Sequence changes in a nanobody designed against the Der KH-like domain

The target was the KH-like domain of the GTPase Der from Solidesulfovibrio magneticus: IRIGTGELNRAMRASLDKHQPPLVNGRRAKFYYLTQAADAPPTFVFFVSDTERVRDSYIKYLENSLRKLFGIATAPVKVVCRASH

The starting nanobody, numbered sequentially along its chain, was: QVQLVESVGGLVQPGDSLRLSCAASGPTFSIKIMAWFRQVPGKEREFVSHIYSDGDIFYADSVEGRFTISRDSAKRTVYLQMNTLAPEDTAAYYCAAATSEVMGIIDPDDVDSWGQGTLVTVSS

Co-folded model of the target and the binder:
């Protein structure tokens, strides 16, 4: 499956609005945008303010949101966070 | 350098409507998000609504369905239509602009320019 960057970002904005990243050391990781870097398996890269504030449980939430929004039931999905300046 | 000027607020009765506007000047092409926040004395500024440059809109749960954010075609003026006002909506309302896109609800640390604030009072 290949999802356009515009569609991806608009859909995922709602997921972050619904469930914001938790506070880690007094601040939340800020999420700027995402891209799909690969399609076998579908791999999504989130660009964030810093990766130290992104907990594994939140990465799982993002994966589950992607599966629900784009109909990816059981296939492998990779979610990666990378720092952006 | 972006400057924001809010319209005059007001004193209204419960159930009334009020429309606020915010005019942006300066390098407005750099604005990625325009937003409304509000502040009750003694509390932190609270997100109300924002609009992305591509037109996507988000509302705080407390105002969704009652408030509507919009902007003019030149993307220099943002509006907040406030319907079904209640005493808990009493606050200073602030227009805000951010030059970086942030997914989800922006917080005050994301804001690059603030308006002067305008008082909306809903009598009890």
């Amino acid at each position: 499956i290949r999802i356009g960057t515009g569609e991806l970002n608009r859909a995922m904005r709602a997921s972050l609005d619904k469930h914001q990243p938790p506070l880690v050391n007094g601040r939340r990781a800020k999420f700027y945008y995402l891209t799909q870097a690969a399609d076998a398996p579908p791999t999504f890269v989130f660009f964030v303010s810093d990766t130290e504030r992104v907990r594994d449980s939140y990465i799982k939430y993002l994966e589950n949101s992607l599966r629900k929004l784009f109909g990816i039931a059981t296939a492998p999905v990779k979610v990666v966070c990378r720092a952006s300046h | 350098q972006v400057q924001l000027v809010e319209s005059v607020g007001g004193l209204v009765q419960p159930g009334d409507s009020l429309r606020l506007s915010c005019a942006a000047s300066g390098p407005t092409f750099s604005i990625k998000i325009m937003a409304w926040f509000r502040q009750v004395p003694g509390k932190e500024r609270e997100f109300v609504s924002h609009i992305y440059s591509d037109g996507d809109i988000f509302y705080a749960d407390s105002v969704e369905g009652r408030f509507t954010i919009s902007r003019d075609s030149a993307k220099r003026t943002v509006y907040l239509q406030m319907n079904t006002l209640a005493p808990e909506d009493t606050a200073a309302y602030y227009c805000a602009a951010a030059t970086s896109e942030v997914m989800g609800i922006i917080d005050p640390d994301d804001v690059d320019s603030w308006g002067q604030g305008t008082l909306v009072t809903v009598s009890s």

All structures and effects of sequence changes were predicted computationally rather than measured.

The first mutant combined M103->I and G104->S in the nanobody's CDR3. M103 had contacted target M12, R13, L16 and F31 through L34, with a backbone hydrogen bond to F31, while G104 only grazed R13, L16 and D17. The modelled interface deteriorated, and no reliable pose emerged to show why.

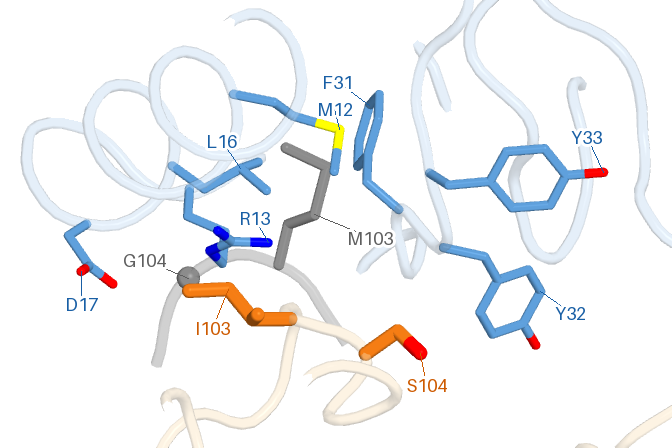
M103->I and G104->S near target R13, L16 and F31, with old side chains gray, new ones orange and target residues blue. The close-ups each come from a single predicted structure, whose polar contacts are dashed; only those that persist from model to model count as bonds in the text.

M103->Q, G104->N and D110->I altered the same pair along with a CDR3 aspartate that formed a salt bridge with target K30. This mutant ranked lower and could not be placed with confidence. A polar amide in a largely hydrophobic site, or the missing charge, may have contributed.

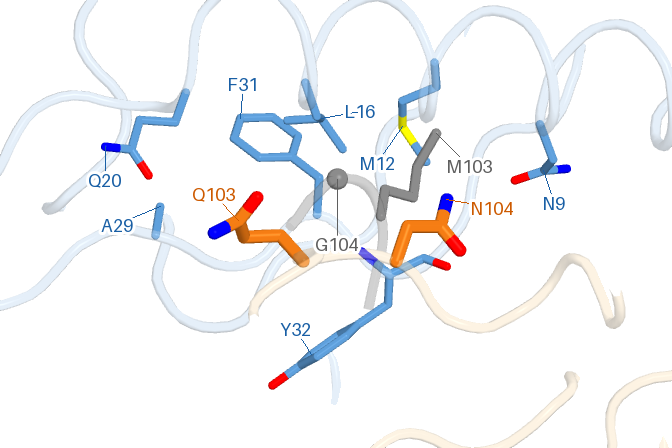
M103->Q and G104->N near target M12, L16 and F31.

Y52->V and F58->N in CDR2 were tested with D110->S. Y52 had rested against target R13, F58 against R13, A14 and D17, and D110 against K30. The combination was predicted to impair binding. Its pose was uncertain, but smaller residues would plausibly cover less of the target helix.

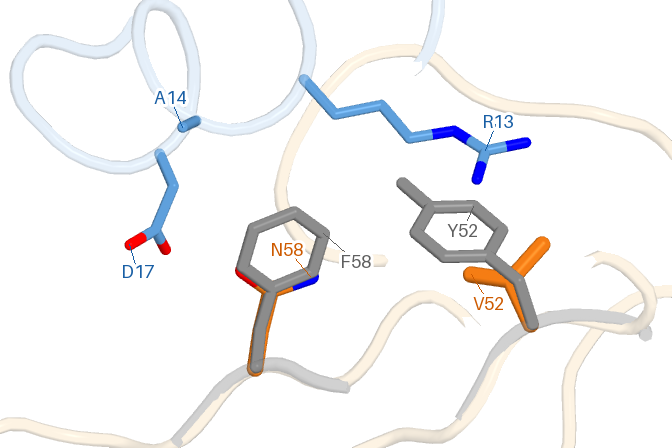
F58->N and Y52->V, overlaid on the parent pose, with target R13, A14 and D17.

M103->I was then made alone, replacing the methionine that lay between the target's helix and strand. Predicted affinity was essentially unchanged, and the change was not kept. Isoleucine contacted target R13, L16, F31 and F46 and preserved the backbone bond to F31. Nanobody H50 and Y52 gained hydrogen bonds to target D17, while F58 traded R13 and A14 for K18, so gains and losses may have balanced.

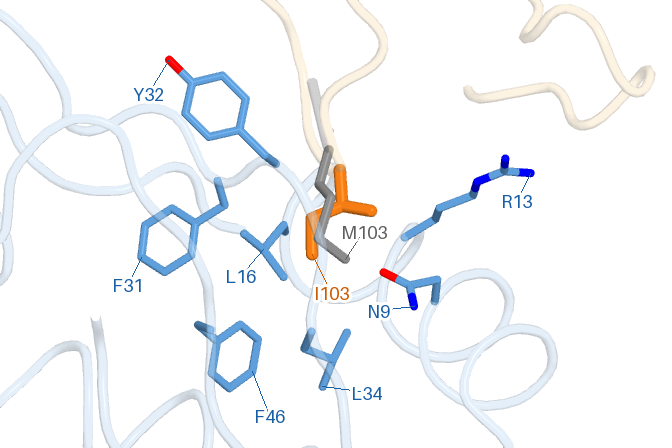
M103->I among target residues including L16, F31 and F46.

Y52->H and D54->Q changed two neighbors of target R13, of which D54 formed salt bridges with both R10 and R13. The pair was predicted to destabilize the complex, and no dependable pose was found. Neutral glutamine cannot supply that charge pairing, although histidine may also have been responsible.

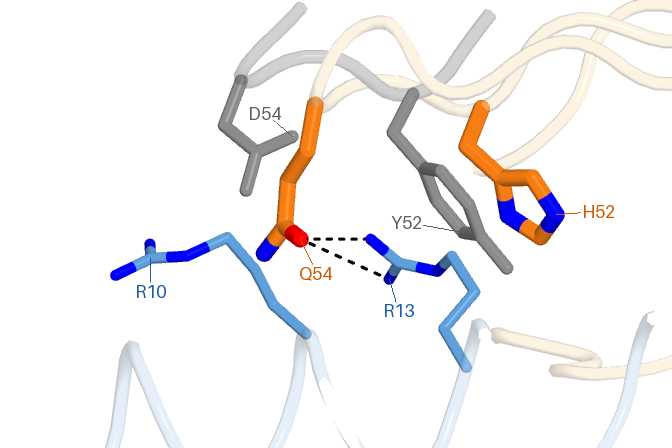
D54->Q and Y52->H beside target R10 and R13.

G104->S by itself added a side chain where glycine had lightly brushed the target helix. The mutant ranked lower, with its placement unresolved. The loop, with these particular neighboring residues, may have relied on the flexibility of glycine.

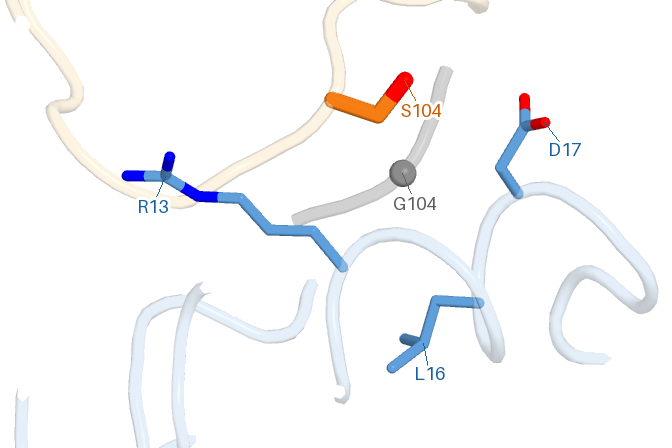
G104->S, overlaid on the parent pose, with target R13, L16 and D17.

Y52->E, F58->Q and D110->W replaced the two aromatic residues on the target helix and the partner of target K30. Predicted affinity decreased, and the model settled on no clear pose. Glutamate could in principle pair with R13, but any such benefit apparently failed to offset the other effects.

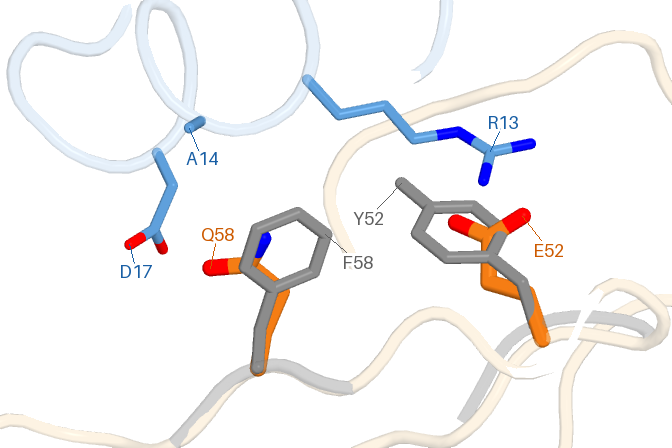
F58->Q and Y52->E, overlaid on the parent pose, with target R13, A14 and D17.

I105->V shortened a CDR3 residue lying against target D17. The modelled interface was about as good as before, so the starting design remained the parent sequence. Valine kept the contact and added a hydrogen bond to D17 through its backbone, while nanobody F58 lost contact with R13 and A14. The extra methyl group of isoleucine seemed to matter little.

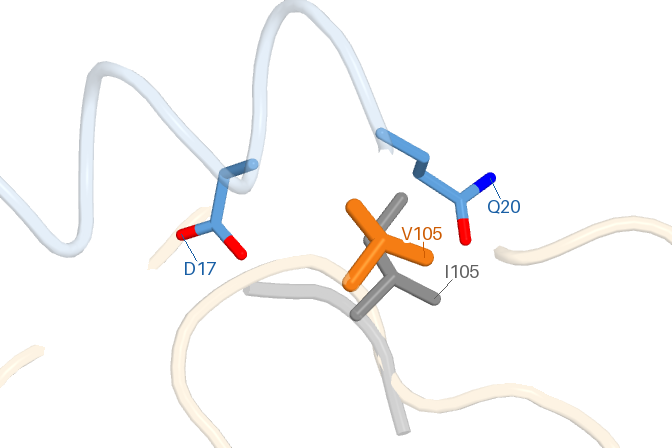
I105->V beside target D17 and Q20.

Y52->F removed the hydroxyl from the ring on target R13, and M103->F put a ring in place of the methionine near L16 and F31. Together they were predicted to impair binding. Without a trustworthy pose, a poor fit of the rigid ring could not be distinguished from loss of the hydroxyl.

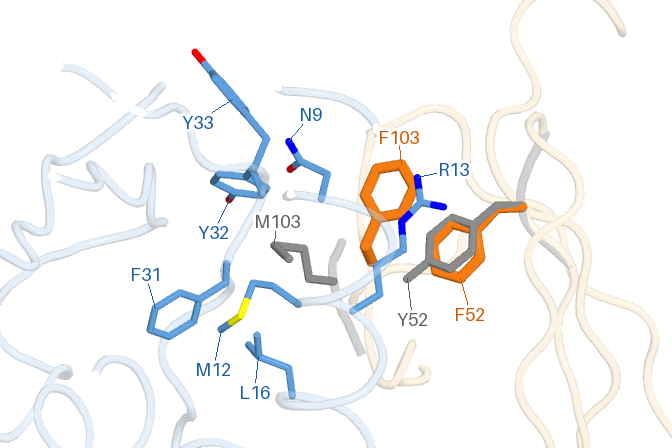
M103->F and Y52->F, overlaid on the parent pose, near target R13, L16 and F31.

I105->R and D110->N changed the residues facing target D17 and K30, respectively. The modelled interface improved, and this mutant became the parent sequence. R105 formed a salt bridge with D17 and reached Q20, whereas N110 still touched K30 but lost the salt bridge. A positive side chain probably suited the acidic D17 better than a hydrocarbon had.

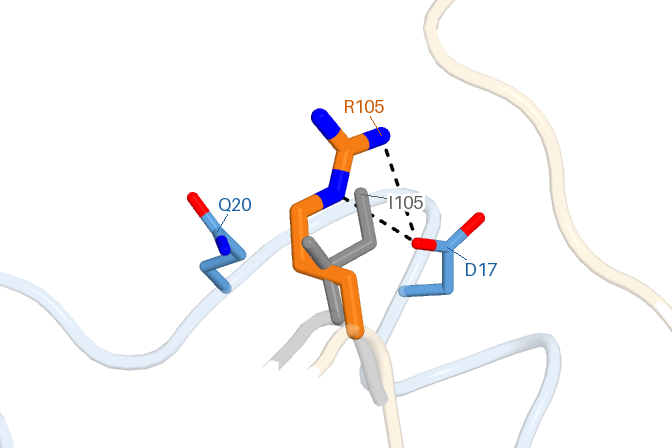
I105->R with target D17 and Q20.

D56->N neutralized a CDR2 aspartate that contacted target R10 and formed a salt bridge with R13. Predicted affinity decreased sharply, and no credible pose remained. Because asparagine is nearly the same size, the negative charge was probably what this arginine-rich patch required.

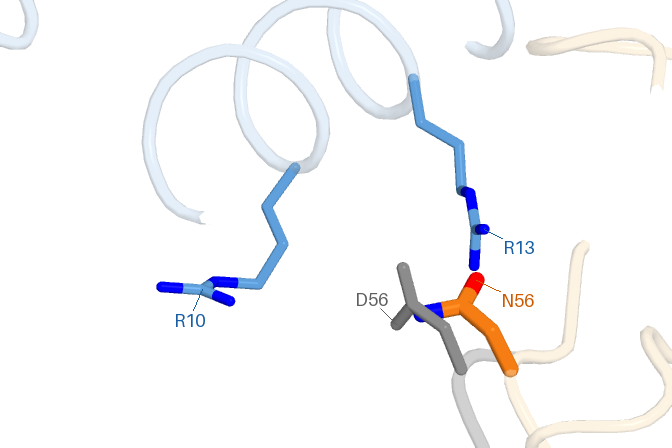
D56->N beside target R10 and R13.

M103->L and R105->V altered the residue against target L16 and F31 and the one paired with D17. This mutant ranked far lower and lacked a well-defined pose. Valine could not maintain the salt bridge, but it had been tolerated in the starting design, so leucine's shape may also have played a part.

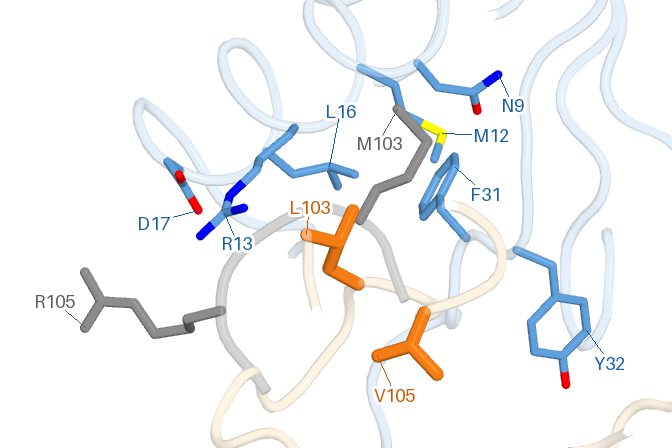
M103->L and R105->V near target L16, D17 and F31.

N110->D returned the original aspartate to a position where asparagine touched target K30. The change was predicted to stabilize the complex and was carried forward. The salt bridge to K30 reappeared, the likely source of the gain. The parent sequence now differed from the start only by I105->R, which identified arginine as the favorable member of the earlier pair.

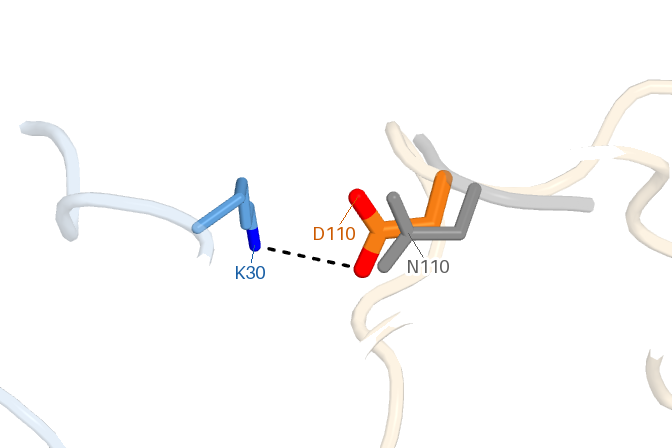
N110->D next to target K30.

V102->I and G104->S were introduced on either side of nanobody M103. V102 had contacted target K30 and Y32, and G104 still only skimmed the helix. The modelled interface deteriorated markedly, leaving the pose undetermined. As before, serine fared poorly beside M103, although the isoleucine was not tested separately.

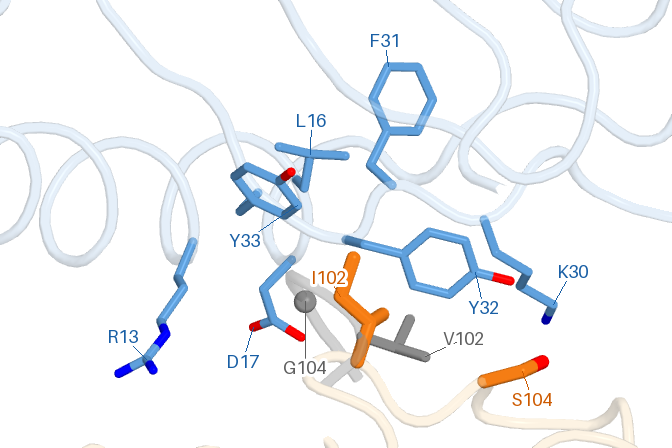
V102->I and G104->S, overlaid on the parent pose, near target L16, K30, F31 and Y32.

Y52->V, D54->A and D110->E changed two contacts with target R13 and lengthened the acid paired with K30. They were predicted to destabilize the complex severely, and no reliable geometry was obtained. Losing both a ring and a charge beside R13 was a plausible cause, though the longer glutamate could not be excluded.

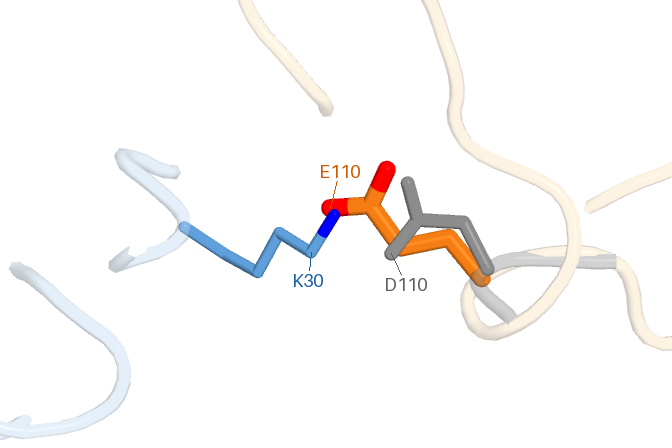
D110->E, overlaid on the parent pose, with target K30.

V102->I, M103->I and G104->S together replaced the CDR3 segment that contacted target K30 through L34 and the adjacent helix. Predicted affinity increased greatly, and the mutant became the parent sequence. I102 contacted K30, and I103 lay against N9, R13, L16, F31 and Y33, making backbone hydrogen bonds with both F31 and Y32. S104 rested on F31 and bonded to its backbone through both main chain and side chain. Elsewhere, nanobody D54 packed against target R10, and E101 lost its salt bridge to R13.

The same parent with only V102->I and G104->S had ranked far lower, so M103->I was decisive here, despite being neutral alone in the starting design. The beta-branched residues may have favored an extended backbone that paired with the edge of the target strand. M103->I with G104->S had ranked lower in the starting design, suggesting that I102, R105 or both were also needed.

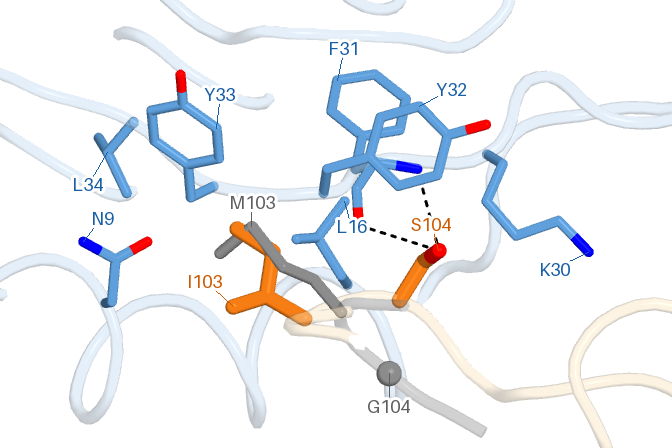
M103->I and G104->S near target L16, K30, F31, Y32 and Y33.

The best design carried V102->I, M103->I, G104->S and I105->R, and ranked far above the start, with a confidently predicted interface: QVQLVESVGGLVQPGDSLRLSCAASGPTFSIKIMAWFRQVPGKEREFVSHIYSDGDIFYADSVEGRFTISRDSAKRTVYLQMNTLAPEDTAAYYCAAATSEIISRIDPDDVDSWGQGTLVTVSS

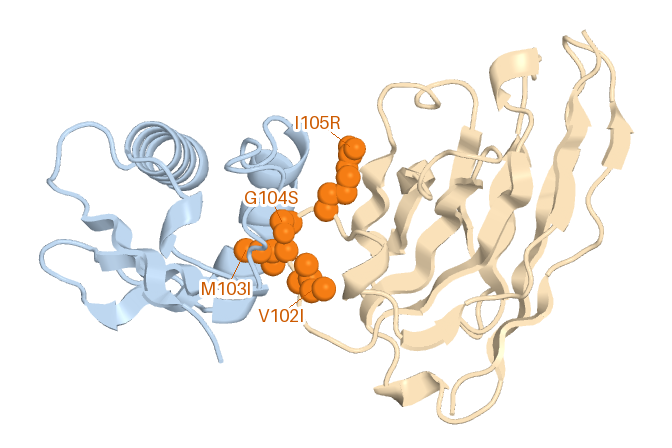
The final complex, with the target pale blue, the nanobody pale orange and side chains differing from the start as orange spheres.

For this target, the predictions favored a hydrophobic residue at nanobody position 103, against target L16 and F31, within a segment that hydrogen-bonded to the backbone of F31 and Y32. I102, I103 and S104 served best as a unit, and serine at 104 was unfavorable in every mutant lacking either isoleucine. Around this core, the predictions favored complementary charges: D54 and D56 facing target R10 and R13, R105 facing D17, and D110 facing K30, with D107 and D109 also pairing with K30 and R27. Neutralizing D56 or D110 appeared best avoided. Aromatic Y52 and F58 on the target helix also seemed worth keeping, although they, like D54, were only ever replaced alongside other residues.